The binder covered a patch of a DUF4242 domain-containing protein made up of two helices, their neighbouring loops and a little adjoining strand. Several hydrophobic side chains sit there among polar and acidic ones.

Target sequence: MPDYVIERDMPGAGQLGPADLKGASQHSCSVIKDLGPDIEWVHSYVTDDKIYCVYRAPDEQLIRDHAERSGFPANRISQVRAMIDPTTAEG

Starting nanobody (VHH): QWQLVESGGGLVQAGGSLRLSCTASGFTVSKTMNGWYRQTAGNEREWVAFILLKDLPLYADSVKGRFTISRDNAKNTVYLQMNSLKPEDTAVYYCAAFGITTRTSSWGQGTPVTVSS

Predicted starting complex, target first:
Amino acid sequence: MPDYVIERDMPGAGQLGPADLKGASQHSCSVIKDLGPDIEWVHSYVTDDKIYCVYRAPDEQLIRDHAERSGFPANRISQVRAMIDPTTAEG
Amino acid sequence: QWQLVESGGGLVQAGGSLRLSCTASGFTVSKTMNGWYRQTAGNEREWVAFILLKDLPLYADSVKGRFTISRDNAKNTVYLQMNSLKPEDTAVYYCAAFGITTRTSSWGQGTPVTVSS
Repeated sequence: MPDYVIERDMPGAGQLGPADLKGASQHSCSVIKDLGPDIEWVHSYVTDDKIYCVYRAPDEQLIRDHAERSGFPANRISQVRAMIDPTTAEG
Repeated sequence: QWQLVESGGGLVQAGGSLRLSCTASGFTVSKTMNGWYRQTAGNEREWVAFILLKDLPLYADSVKGRFTISRDNAKNTVYLQMNSLKPEDTAVYYCAAFGITTRTSSWGQGTPVTVSS
């Protein structure tokens, strides 16, 4: 099942405190539960003005459905083609 | 064209209340993520609140318990109810709307709020 990186434009996202992140995460998990077992939230990176989420889903449509139900922006959805790290440089 | 117009700013004594309004045209606020921000002279814009779908609000720590963000879909308007105002809340307040599945966004012109001691 493919992985996707979702970019969410949320100016001020880096100012969300632990309680707000918890509430936002609970909201996302509730939407995922309603959508069914085929969509999986792996993790997210919260930066100053953008959240980068990694999801596993059969196609982009479930990720768009999650965004439309939750209200979290999904401004760009990119399918992961490869993962690389420093070990990729080693023969 | 996505447009937002703020209103409701003004002068108020510390401990007082104001309600800011942000009326949208060219799009439907219920289909966007909405936020309020504020800015003092010489400083970067500070995030104040978000409202997500199903009216889930998120607040900056400095305003939590005092400010309430809400949305009236029939009037295509977002509100910021500001209670227990402090002099440090003095700023120009801006509303913003961010597209859910697009990169479109819009910002209002700002409404000044002054809280006197």

All structures and binding outcomes here are computational estimates, and none was measured. Numbering is sequential along each chain and follows no antibody scheme. Mutations are always on the binder, and "the parent" means the best design at that point.

## L58V+T102I

In CDR2, L58 rested against target L16 and D20, while in CDR3 the T102 backbone hydrogen-bonded to target N75. With both mutations, predicted binding was far down on the parent. No reliable pose emerged, so there were no new contacts to interpret, and neither mutation could be singled out.

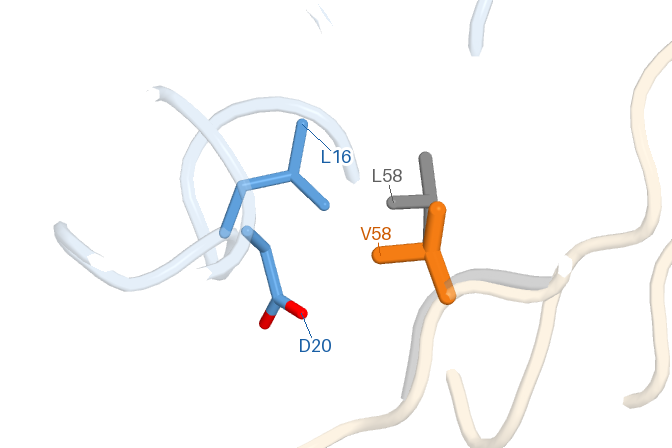
L58V laid onto the parent's pose near target L16 and D20, with the old side chain gray, the new one orange and target residues blue. The close-ups each come from a single predicted structure, whose polar contacts are dashed; the discussion ignores those that don't recur across predictions.

## F98Y

F98 in CDR3 lay against target P11. For binding, F98Y was predicted to be strongly detrimental. This variant could not be placed with confidence either. Tyrosine adds only a hydroxyl, so the site may tolerate a polar group poorly.

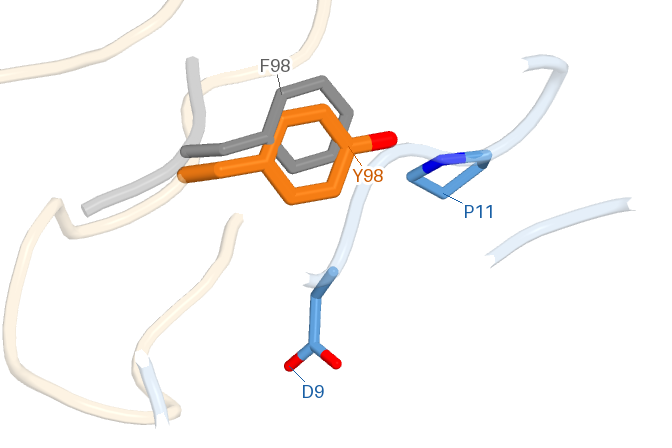
F98Y beside target D9 and P11.

## M33L

M33 in CDR1 touched target M10 and P73. Against the parent, M33L was computed to be about equivalent, and it was not kept. Leucine reached the same partners, suggesting that either medium-sized hydrophobic side chain can fill this space.

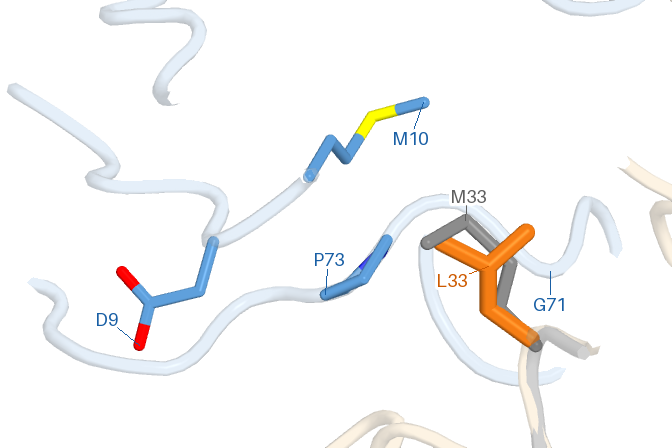
M33L among target D9, M10, G71 and P73.

## T101L+R103T

In CDR3, T101 contacted target E68, and R103 lay against target N75, close to the like charge of target R76. The pair sent predicted binding sharply up and became the new parent.

L101 reached target R64 as well as E68, plausibly using the hydrocarbon stems of those charged side chains. T103 only grazed target N75 and no longer put a positive charge near R76. Better packing, less repulsion or both could account for the gain.

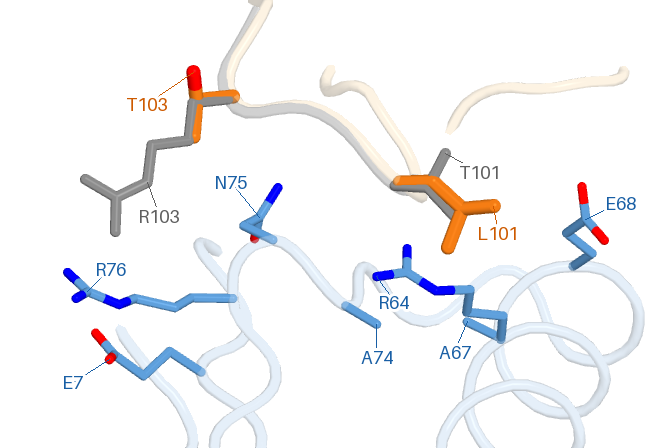
T101L+R103T with nearby target residues, including R64, E68, N75 and R76.

## L56F

L56 in CDR2 leaned on target H27. L56F was predicted to be beneficial and was carried forward. The phenylalanine touched target G23 as well as H27, and binder L52 also gained contact with H27. Glycine leaves a helix surface open, and a flat ring probably covered it better than leucine had.

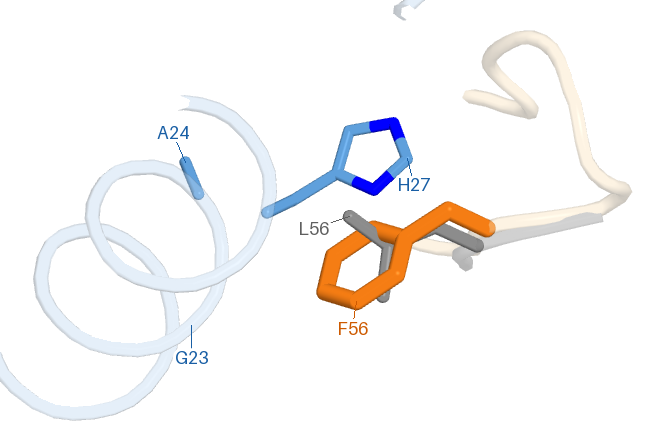
L56F beside target G23, A24 and H27.

## F98W+G99L

F98 sat on target P11, and the G99 backbone hydrogen-bonded to target N75. The double mutant was modelled as far worse than the parent.

W98 still met P11, but L99 lacked the hydrogen bond and only brushed target P73 and N75. Binder W47 also lost a backbone hydrogen bond to target Q15, and binder L52 and L58 lost contact with target H27 and A24, respectively. Extra bulk at either position may have shifted the binder.

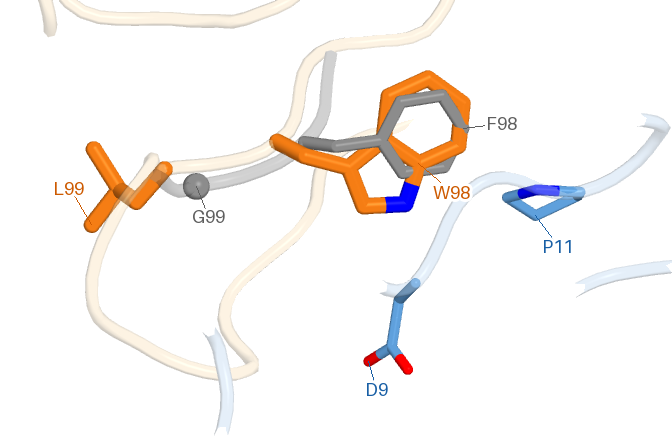
F98W+G99L with target D9 and P11.

## K54L+I100T

K54 in CDR2 touched target H27 and formed a salt bridge with target D34. I100 in CDR3 nestled against target A67, G71 and P73, with a backbone-to-backbone hydrogen bond to A74. Predicted binding went down with these mutations.

L54 kept H27 but lost the salt bridge. T100 retained G71 and the backbone bond while giving up A67 and P73. Losing either the charge pair or the hydrophobic packing could explain the drop.

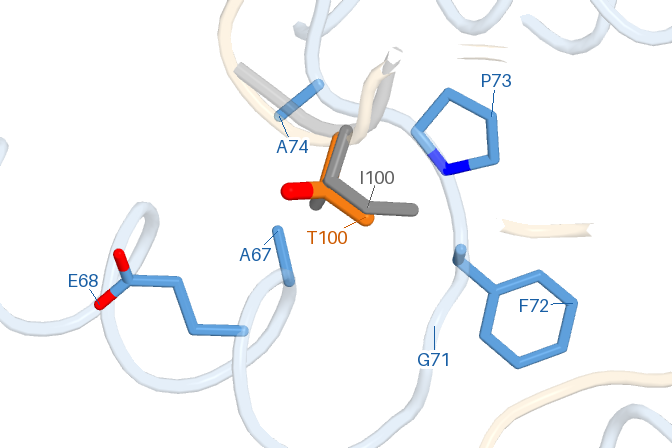
I100T with target A67, E68 and G71 through A74.

## F50M

F50 in CDR2 pressed against target M10. The prediction marked F50M as detrimental. Methionine made only glancing contact with target M10 and P11, so a flexible chain seemed a poor substitute for the broad, rigid ring.

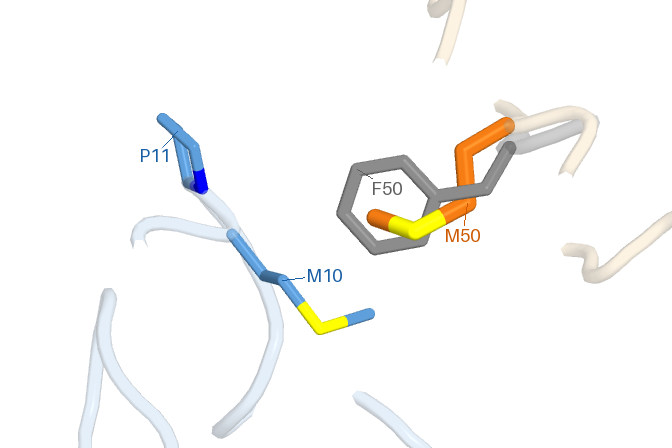
F50M beside target M10 and P11.

## Y59W+G99E

Y59 in CDR2 just grazed target D20, while G99 made its backbone hydrogen bond to target N75. Relative to the parent, this variant was computed to be worse.

W59 made a backbone hydrogen bond to D20, but E99 lost the one to N75 and hardly touched the target. Both replacements of G99 removed that bond, hinting that the loop needs glycine's small size or flexibility, though neither was tested alone.

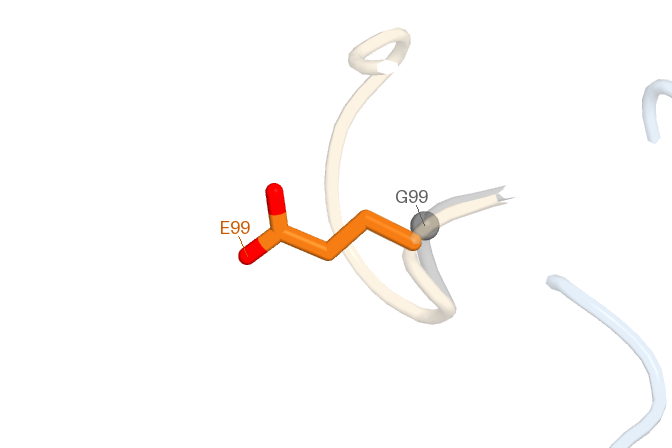
G99E, with no target residue close enough to draw.

## F56W+Y59D

F56 covered target G23 and H27, and Y59 lightly touched target D20. Together the mutations lowered predicted binding.

W56 added target A24, but D59 placed a negative charge near D20, and binder L53 lost its packing and backbone bond with target S70. Charge repulsion and an oversized ring were both plausible causes.

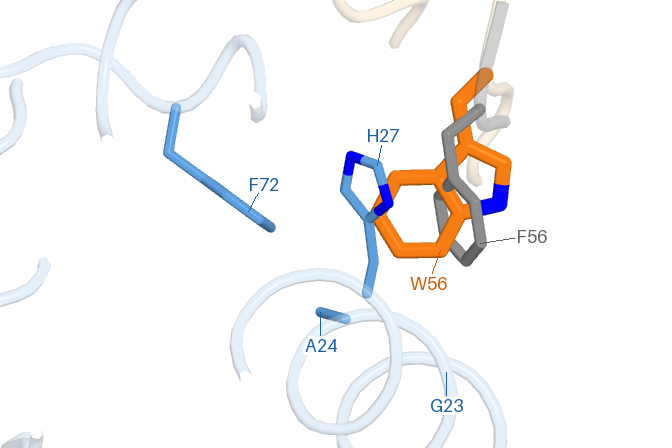
F56W among target G23, A24, H27 and F72.

## M33W

M33 lay against target M10 and P73. For predicted binding, M33W was highly detrimental. Tryptophan kept both partners and added target P11, yet binder L53 again lost its hold on target S70. Since leucine had been tolerated at position 33, the much larger indole probably wedged part of the interface apart.

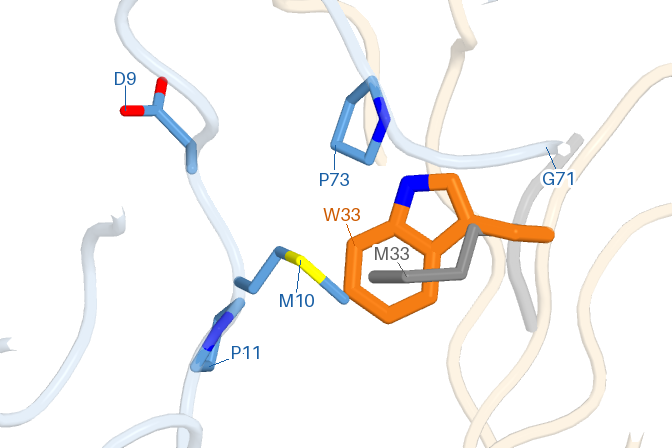
M33W with target D9, M10, P11, G71 and P73.

## T102S

T102 hydrogen-bonded to target N75 through its backbone. T102S was modelled as roughly level with the parent, so threonine stayed. Serine preserved the bond, suggesting that threonine's methyl group contributed little. Binder L52 lost contact with target H27 at no evident cost.

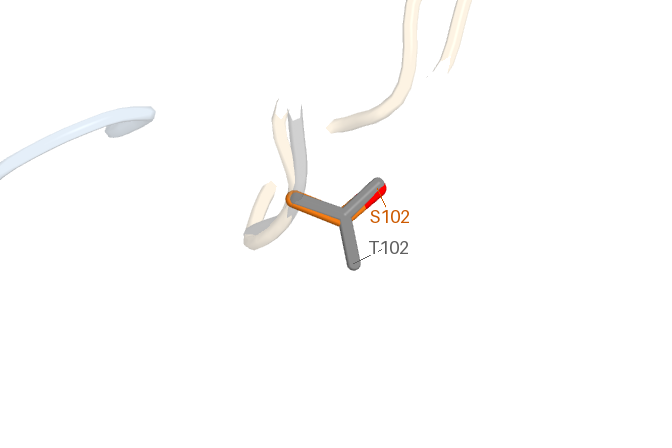
T102S, with no target residue near enough to show.

## L53A

L53 in CDR2 spread across target E68, R69, S70 and G71, and its backbone bonded to that of S70. With L53A, predicted binding went up, and this variant became the parent.

Alanine kept only the packing and backbone bond with S70. The contacts alone do not explain the gain, although leucine may have been crowded against this largely polar stretch.

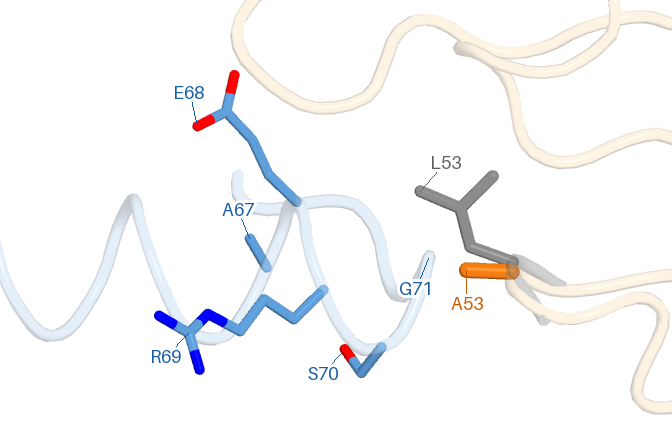
L53A beside target A67 through G71.

## A53D+T102F

A53 touched target S70 and bonded to its backbone, while the T102 backbone bonded to target N75. The combination was predicted to be detrimental.

Both hydrogen bonds survived and D53 added contact with target R69, but binder I100 lost its packing with target E68 and P73. The bulky F102 may have disturbed CDR3, or D53 may have been costly to partly bury.

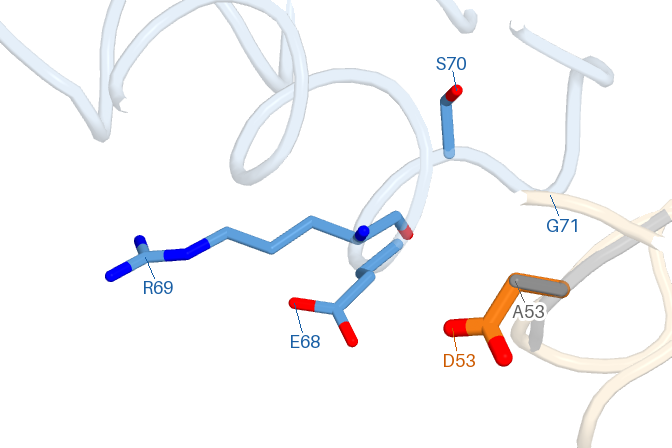
A53D beside target E68, R69, S70 and G71.

## L58V

In this parent, L58 contacted target L16, D20 and A24. L58V alone came out worse in the prediction. Valine kept L16 and D20 but missed A24, and binder Y59 lost a backbone hydrogen bond to target D20. Leucine's extra reach appeared to matter, which may also explain part of the drop with L58V+T102I.

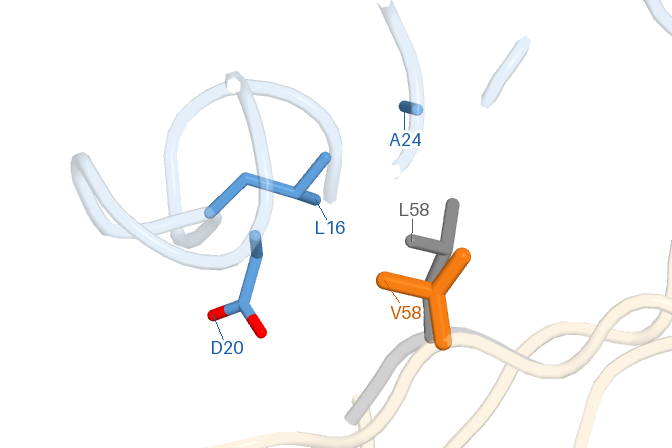
L58V with target L16, D20 and A24.

## F50R

The F50 ring rested on target M10. With F50R, predicted binding fell steeply. Arginine still touched M10 and hydrogen-bonded to the backbone of target P11, but binder A53 lost its packing and bond with target S70. The new hydrogen bond probably could not repay the cost of putting a charge in a hydrophobic patch.

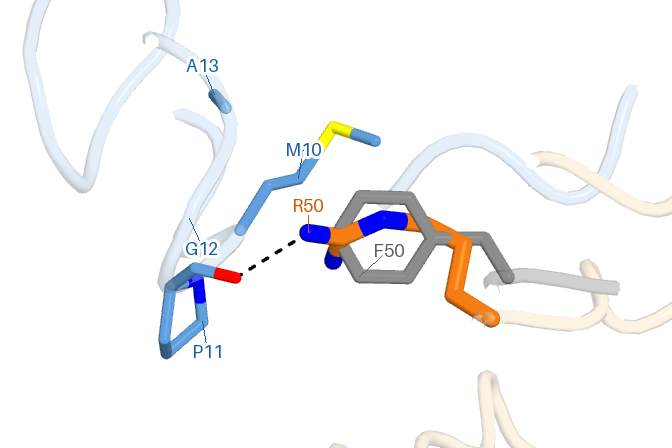
F50R with target M10, P11, G12 and A13.

## What the predictions favor

The best design carried L53A+L56F+T101L+R103T. It had a confidently modelled interface and was predicted to bind far better than the start.

Final sequence: QWQLVESGGGLVQAGGSLRLSCTASGFTVSKTMNGWYRQTAGNEREWVAFILAKDFPLYADSVKGRFTISRDNAKNTVYLQMNSLKPEDTAVYYCAAFGILTTTSSWGQGTPVTVSS

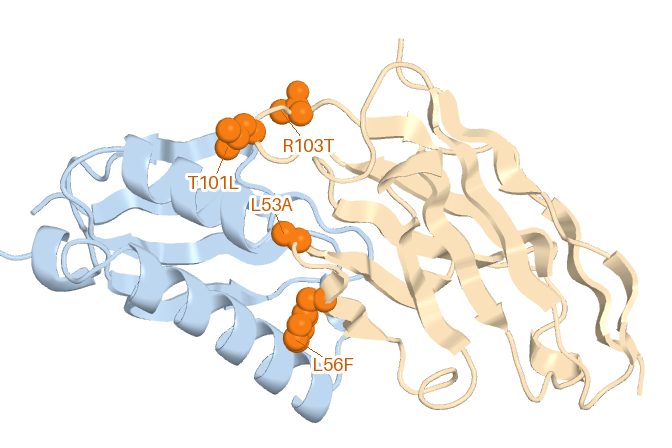
The whole final complex, with the target pale blue, the binder pale orange and side chains that differ from the start as orange spheres.

The predictions favored hydrophobic cover for target M10, P11 and P73: phenylalanine at binder positions 50 and 98, and methionine or leucine at 33. Framework Y37 and W47 also contacted this region but were never varied. Along the target helix bearing G23, A24 and H27, the preferred binder residues were F56 and L58, while a small alanine at 53 suited target S70.

In CDR3, the favored arrangement kept backbone hydrogen bonds to target A74 and N75, with G99, hydrophobic I100 and L101, threonine or serine at 102, and an uncharged residue at 103. Most of that evidence came from paired mutations, so the individual preferences are less certain.

The clearest things to avoid on the binder were tryptophan at 33, arginine or methionine at 50, valine at 58 and tyrosine at 98. More tentatively, the predictions favored keeping the K54 salt bridge to target D34 and adding no like charges beside target D20 or R76.